User: The target is a galectin from Channa argus, possibly a single domain: MLKTTFRAGQTLTIGGVPTLKAEDFSVNICTDDNNIALHVNPRFQYHDDKKKVVFNSCQGGSWEQEIREGEFPFFHGTEFKIVIKFNGKDFVVTFSDGTNVVFLNRIGLEEYPFINIHGDCSITSFNIV
The starting minibinder is: MFERVKVTIFSDDEDVDYDFIESFAELVASNKSSERNEDRIIDVTNEGKTYRLDVSVEVLDENEAGAIVFVERLN

The predicted pose of the binder on its target:
């Protein structure tokens, strides 16, 4: 896990490239492994999912209600940007095609001490402003 | 799969957040999606400081990797 504080009012921008054989990857805003305020999970292929972006949260090790809105603007070997604006009460997640999804801050903290990026992509940039 | 990542950081600037850079390098080196054991140039901004990181990941053995990071402070 990356040790960095992401606070209400800030914007996180992650640049990355899915590997040529990528199945999925995720960006996670968390307090620890069992408490994830925002899980953003692009799935090229994951169980029955093909080209779906899944959003969820996790509390006490239990996943909550999934949100599956939007398009799938990710391509193997092509750089993407994911922009996460933390408004306090919610996160606004914007993808490279300009589409966005609003996800409630279900945990309700004003800052999160860890970010994790997991799965089949290489990181090319990471910015919190 | 690596169980440990040893990070070595080189910087000629004293105003560098070593804890953040170490943690970031551990994340980069532990990312299973990396199919190449090559240098990566990554621009990062945290706590008002912008760095250009040259991250080299090297396999030390079956369970351990090393990351060598050269840091350039940009602002």
């Amino acid at each position: 896990m990356l040790k960095t504080t992401f606070r209400a009012g800030q914007t996180l921008t992650i640049g990355g490239v899915p590997t040529l054989k990528a199945e999925d990857f995720s960006v996670n805003i968390c307090t620890d492994d069992n408490n994830i305020a925002l899980h953003v999970n692009p799935r090229f292929q994951y169980h029955d999912d093909k080209k779906k972006v899944v959003f969820n949260s996790c509390q006490g090790g239990s996943w909550e209600q999934e949100i599956r809105e939007g398009e799938f603007p990710f391509f193997h070997g092509t750089e993407f940007k994911i922009v996460i604006k933390f408004n306090g009460k919610d996160f606004v997640v914007t993808f490279s095609d300009g589409t966005n999804v609003v996800f409630l801050n279900r945990i309700g903290l004003e800052e999160y001490p860890f970010i994790n990026i997991h799965g089949d992509c290489s990181i090319t940039s990471f910015n919190i402003v | 799969m690596f169980e440990r990542v040893k990070v070595t950081i080189f910087s000629d600037d004293e105003d560098v957040d070593y804890d953040f850079i170490e943690s970031f390098a551990e994340l980069v080196a532990s990312n299973k999606s990396s199919e190449r054991n090559e240098d990566r140039i990554i621009d990062v901004t945290n706590e008002g400081k912008t760095y250009r990181l040259d991250v080299s990941v090297e396999v030390l053995d079956e369970n351990e990797a090393g990351a060598i990071v050269f840091v350039e402070r940009l602002n």
Where do they meet?

Reply: Every structure and binding outcome here comes from computation, not experiment. The site spans target M1 to T4, T19 to K21 and N116 to I128. The binder's second strand pairs with the target strand carrying F126, while its first helix lies against target L2, T4, I117, I123 and F126.

User: Take L to M at position 27. This helix leucine touches target I117 and I123. Does the substitution damage predicted binding?

Reply: It doesn't; predicted binding improves, and this becomes the working design. M27 keeps I117 and trades I123 for target L2 and N116. Binder N31 gains a hydrogen bond to the G119 backbone, and binder D43 pairs with T124. A flexible nonpolar side chain may let helix and strand settle better.

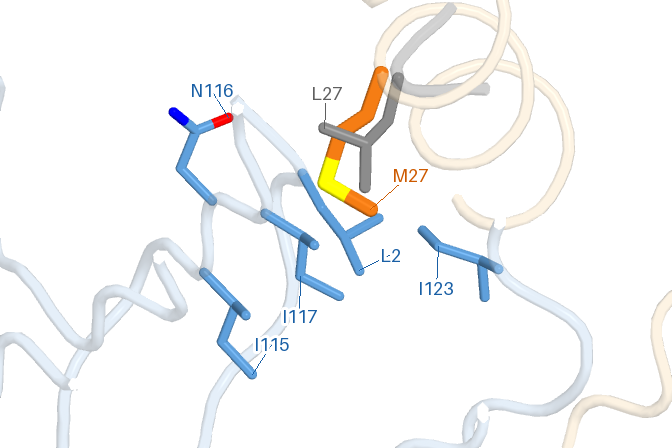
L to M at position 27 near target L2, N116, I117 and I123, with the old side chain gray, the new one orange and target residues blue. Throughout, dashed lines are the polar contacts of just the one model drawn; the description keeps to bonds found in a majority of the models.

User: Next is F to L at position 20, where the helix ring lies against target L2, T4 and F126. Is that an improvement?

Reply: No, it's a predicted step backward, so F20 stays. Leucine reaches only T4, and binder E47 loses its salt bridge to target R7. The smaller side chain probably cannot span this largely hydrophobic patch.

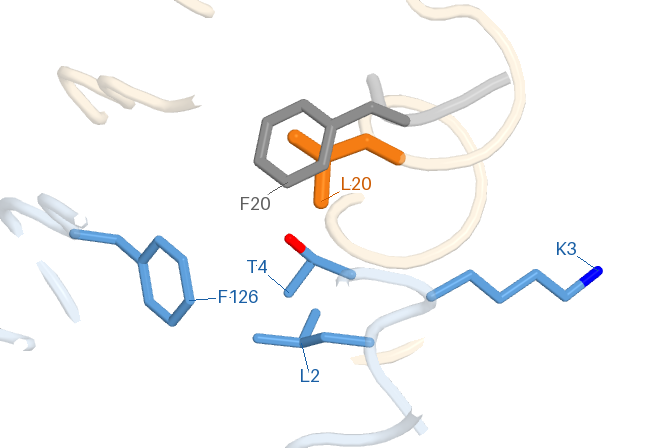
F to L at position 20 beside target L2, T4 and F126.

User: I to T at position 68 alters a fourth-strand residue with no lasting target contact. Does the variant lose affinity?

Reply: No, predicted affinity is roughly preserved, though binder V44 slips off target F126. Threonine also stays clear of the target, which likely explains the indifference. The working design keeps I68.

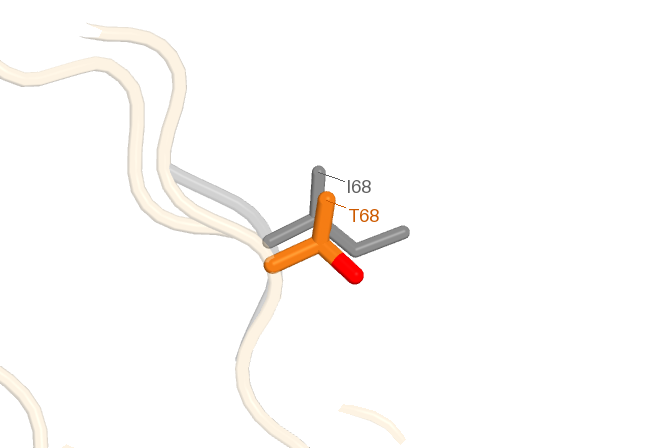
I to T at position 68, with no target residue close enough to draw.

User: Now combine F to L at position 20, S to F at 23, N to K at 31 and T to Y at 45. F20 covers its patch, S23 and N31 hydrogen-bond to the backbones of target K3 and G119, and T45 pairs with F126 and I128 and bonds to N127. Does binding suffer?

Reply: It does, severely, in the prediction, and the variant is dropped. No reliable binding arrangement emerges, so there are no new contacts to read. Leucine at 20 is already unfavorable alone, and larger residues may crowd the other positions, but their shares cannot be separated.

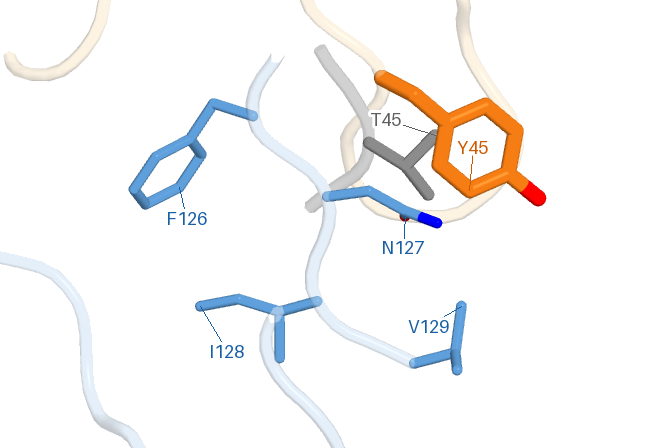
T to Y at position 45 near target F126, N127 and I128.

User: Consider N to D at position 37, R to E at 40, I to V at 42 and N to L at 46. Loop residue N37 has no persistent contact. On the strand, R40 grazes target S122 and I123, I42 touches I123 through S125, and N46 hydrogen-bonds to T4. Is this better than the working design?

Reply: Yes, it's a predicted improvement, and all four carry forward. D37 remains unengaged, E40 rests on S122, V42 keeps the isoleucine's contacts, and L46 meets target F126 and I128. Binder N31 adds a bond to the I117 backbone, while the E47 salt bridge disappears. Leucine plausibly suits its hydrophobic neighbors, but no substitution can be credited alone.

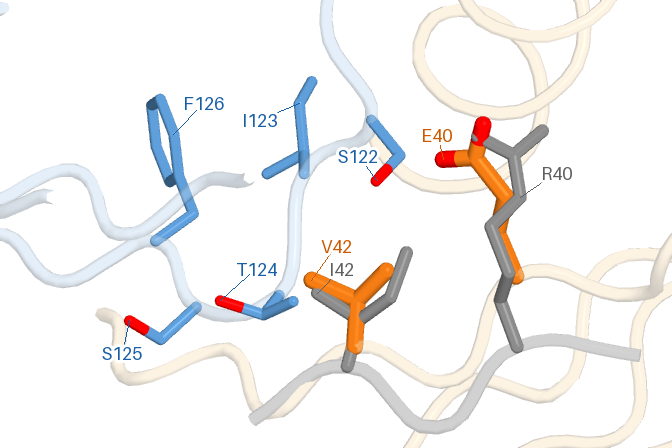
I to V at position 42 and R to E at 40 along target S122 to F126.

User: Take Y to F at position 18, F to L at 20, I to T at 41 and T to S at 45. Helix residue Y18 has no regular contact, F20 covers its patch, strand residue I41 brushes target I123 and T124, and T45 pairs with the target strand and bonds to N127. Is affinity lost?

Reply: Yes, predicted affinity falls, and none is kept. F18 and T41 engage no more than their predecessors. S45 retains the backbone pairing but loses the N127 bond, and L20 again reaches only T4. The leucine could be enough to explain the decline.

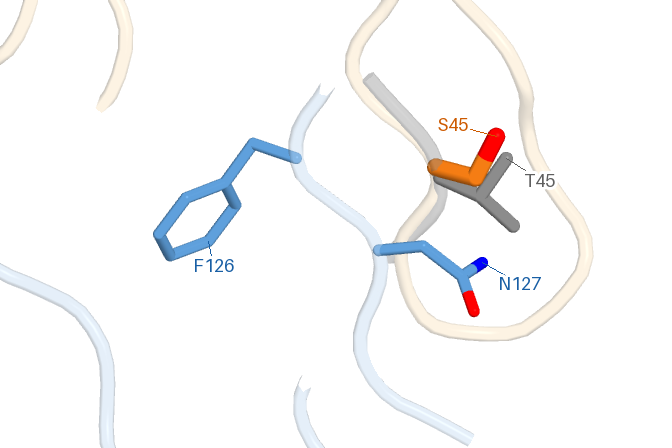
T to S at position 45 beside target F126 and N127.

User: R to Q at position 36 replaces a loop arginine resting on target T19. Does that harm binding?

Reply: It doesn't; predicted binding is stable. Glutamine only skims T19 and S122, suggesting that the arginine's contact and charge contribute little. R36 stays.

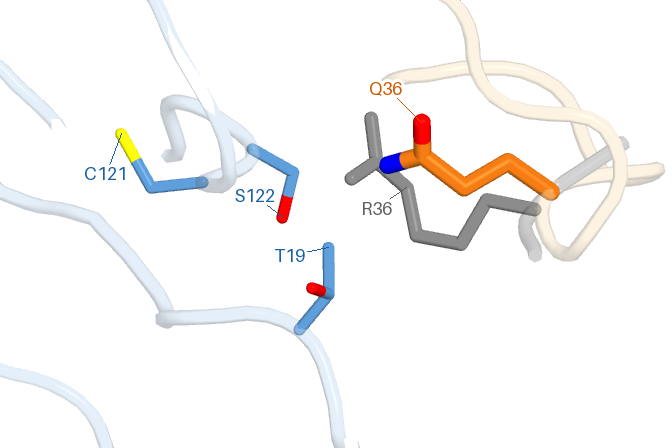
R to Q at position 36 near target T19, C121 and S122.

User: What about F to L at position 20 alone, on the current working design? The ring still touches target L2, T4 and F126. Does the variant come out ahead?

Reply: No, it's predicted to fall behind, and F20 remains. Leucine again holds only T4. Binder F24 shifts from target I123 to F126, but apparently cannot make up for the missing ring.

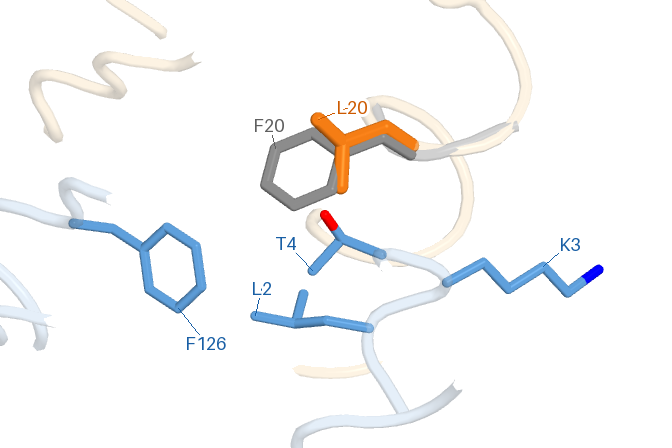
F to L at position 20 among target L2, K3, T4 and F126.

User: M to H at position 1 changes the binder's first residue, which has no consistent target contact in the working design. Does affinity drop?

Reply: No, modelled affinity holds. Histidine finds no stable partner either, so this end of the chain seems to matter little. The methionine stays.

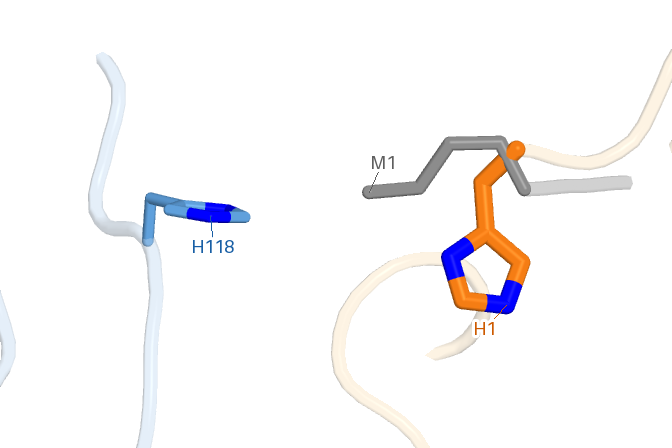
M to H at binder position 1 near target H118.

User: I to Y at position 41 replaces the strand residue brushing target I123 and T124. Does it damage binding?

Reply: It does; predicted binding suffers, so I41 stays. Tyrosine only grazes T124, while binder E40 leaves S122 and V42 leaves S125. The bulky ring may disturb the strand, though these small contact changes don't clearly explain the result.

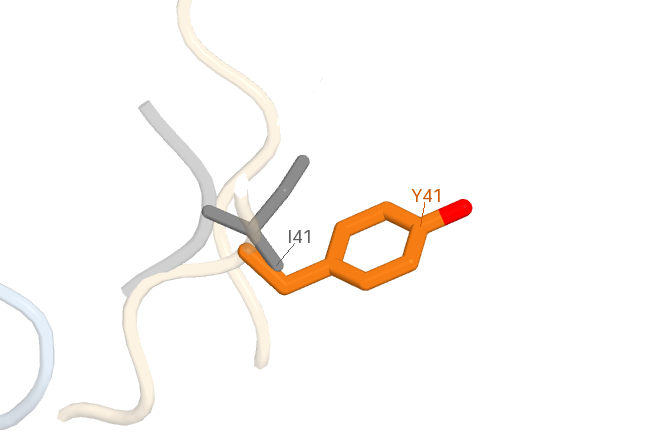
I to Y at position 41, with no target residue near enough to show.

User: Next is D to F at position 43, which makes backbone hydrogen bonds with target T124 and F126. Is it an improvement?

Reply: No, it's predicted to be on par, and D43 is retained. Phenylalanine makes the same bonds, though binder E40 leaves S122. Strand pairing uses main-chain atoms, which probably explains why such different side chains both serve.

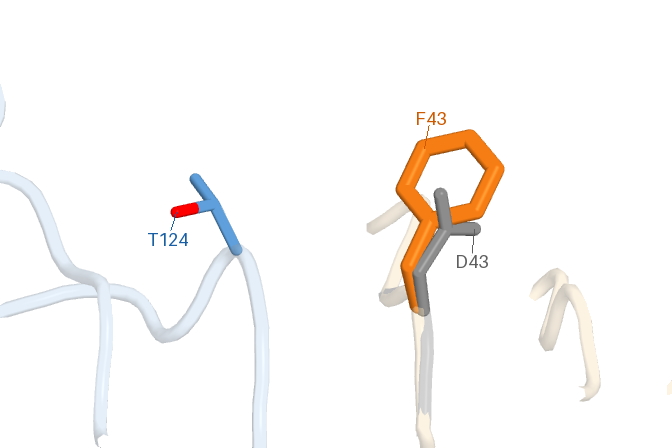
D to F at position 43 next to target T124.

User: Combine M to F at position 1, F to M at 24, V to L at 42 and V to N at 44. Binder M1 is unengaged, helix residue F24 touches target L2 and I123, V42 touches I123 through S125, and V44 touches F126. Does the variant lose affinity?

Reply: Yes, the predicted loss is large, and the set is discarded. The model cannot place the binder with confidence. Replacing strand-friendly valines, especially with a polar asparagine beside F126, could be responsible, but that is conjecture.

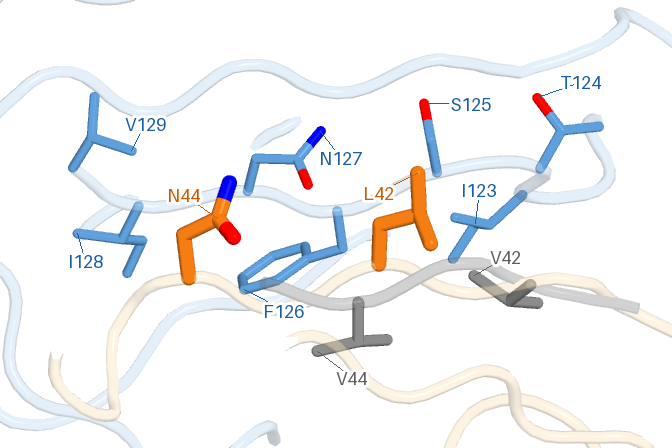
V to L at position 42 and V to N at 44, overlaid on the earlier design's pose along target I123 to V129.

User: Now take F to M at position 24 alone, replacing the ring against target L2 and I123. Does that hurt binding?

Reply: It doesn't; predicted binding improves, and M24 joins the working design. Methionine keeps L2 and exchanges I123 for F126. Binder E35 gains contact with target L20, while V42 loses T124. A pliable chain may fit this hydrophobic surface better than a rigid ring. Evidently, a poor combination can conceal a useful substitution.

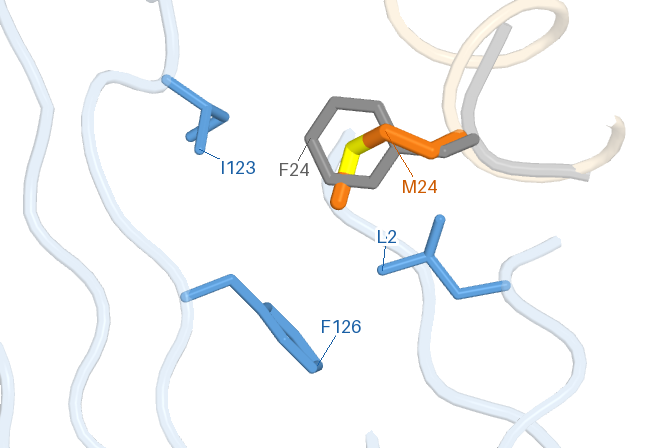
F to M at position 24 among target L2, I123 and F126.

User: Consider F to N at position 20, E to Q at 35, E to T at 40 and L to I at 46. F20 covers its patch, loop residue E35 touches target T19 and L20 and bonds to the L20 and K21 backbone, E40 skims S122, and L46 touches F126 and I128. Is this an improvement?

Reply: No, it's a large predicted step backward, and none carries forward. N20 only hydrogen-bonds to T4, Q35 disengages, T40 grazes I123, and I46 trades I128 for T4. Binder S23 also loses K3. Uncovering the hydrophobic patch and releasing the target loop could both contribute.

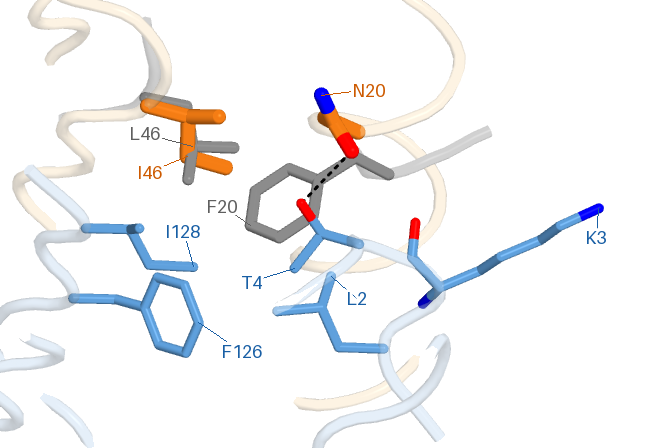
F to N at position 20 and L to I at 46 near target L2, T4, F126 and I128.

User: N to Y at position 31 replaces a helix residue that touches target H118 and hydrogen-bonds to the I117 and G119 backbone. Is affinity lost?

Reply: Yes, computed affinity declines, so N31 stays. Tyrosine instead meets S122 and bonds to the I123 backbone, while binder F20 loses L2 and M27 loses N116. The ring probably cannot fit where the small amide does, and may displace the helix.

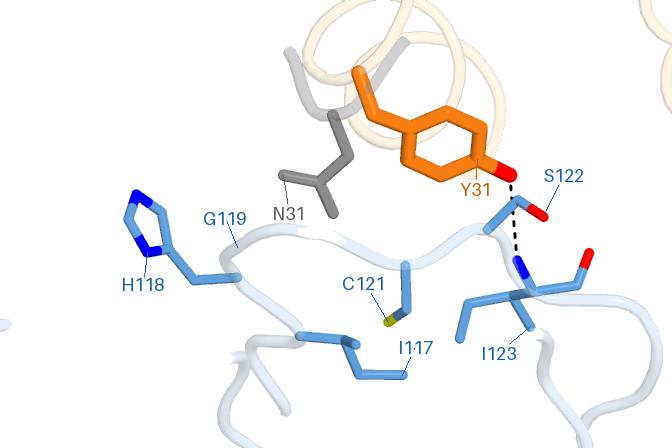
N to Y at position 31 near target I117, H118, G119, S122 and I123.

User: M to I at position 27 changes the residue touching target L2, N116 and I117. Does binding suffer?

Reply: It doesn't; predicted binding is about level, and M27 is kept. Isoleucine holds L2 and I117 and swaps N116 for target M1, although binder N31 loses H118 and G119, and V44 loses F126. Nonpolar contact with both L2 and I117, which the original leucine lacks, may matter more than exact shape.

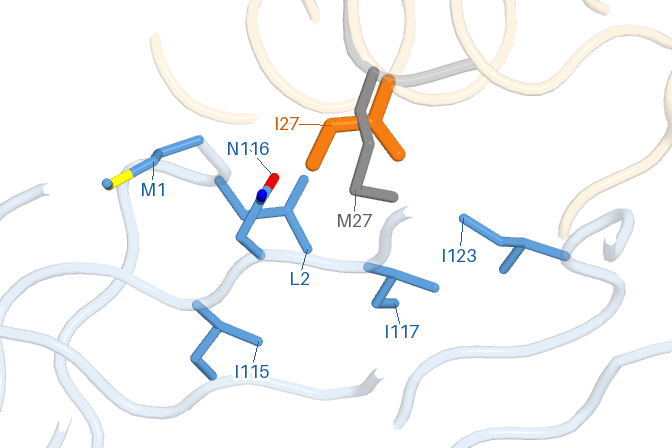
M to I at position 27 near target M1, L2, N116 and I117.

User: Take M to Q at position 27, N to E at 31, V to I at 42 and L to D at 46. M27 touches target L2, N116 and I117, N31 engages I117 through G119, V42 touches I123, and L46 touches F126 and I128. Does this beat the working design?

Reply: No, it's predicted to be far worse and is set aside. Q27 touches L2, I117 and I123 and bonds to the I117 backbone, E31 moves to S122 and I123, and I42 keeps I123. D46 loses its hold on the target, and binder F20 loses L2. Polar or charged groups on hydrophobic surfaces are a likely cost, though the individual effects are unresolved.

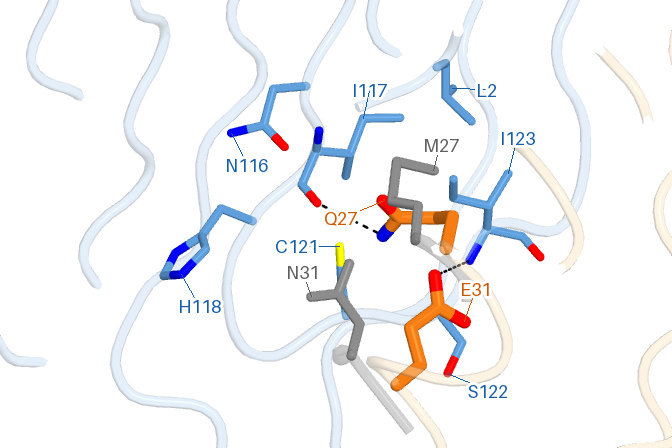
M to Q at position 27 and N to E at 31 near target L2, I117, H118, S122 and I123.

User: Which design is best overall, and what does this target want?

Reply: The best is the working design: MFERVKVTIFSDDEDVDYDFIESMAEMVASNKSSERDEDEIVDVTLEGKTYRLDVSVEVLDENEAGAIVFVERLN
It carries M24, M27, D37, E40, V42 and L46, and is predicted to bind far better than the start, with a confidently modelled interface.

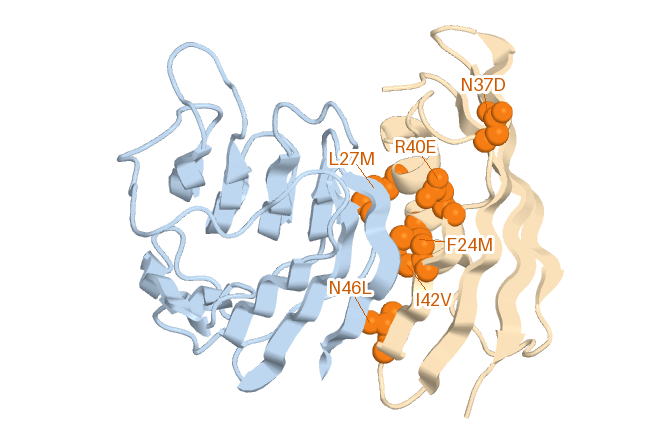
The final complex, with the target pale blue, the binder pale orange and side chains that differ from the start as orange spheres.

The predictions favor a hydrophobic helix face over target L2, I117 and F126: phenylalanine at binder position 20, methionine at 24, and methionine or isoleucine at 27. Around it, small polar S23 and N31 bond to the target backbone, as does E35 in the loop.

They also favor a strand paired with target T124 to I128 through binder positions 43 and 45, where the side chain at 43 can vary. Nonpolar V42, V44 and L46 cover target I123, F126 and I128, though the evidence for them, as for S23 and E35, comes from contacts and combined substitutions.

The predictions argue against shrinking F20, against tyrosine at 31 or 41 and, less certainly, against polar or charged residues at 27, 44 and 46.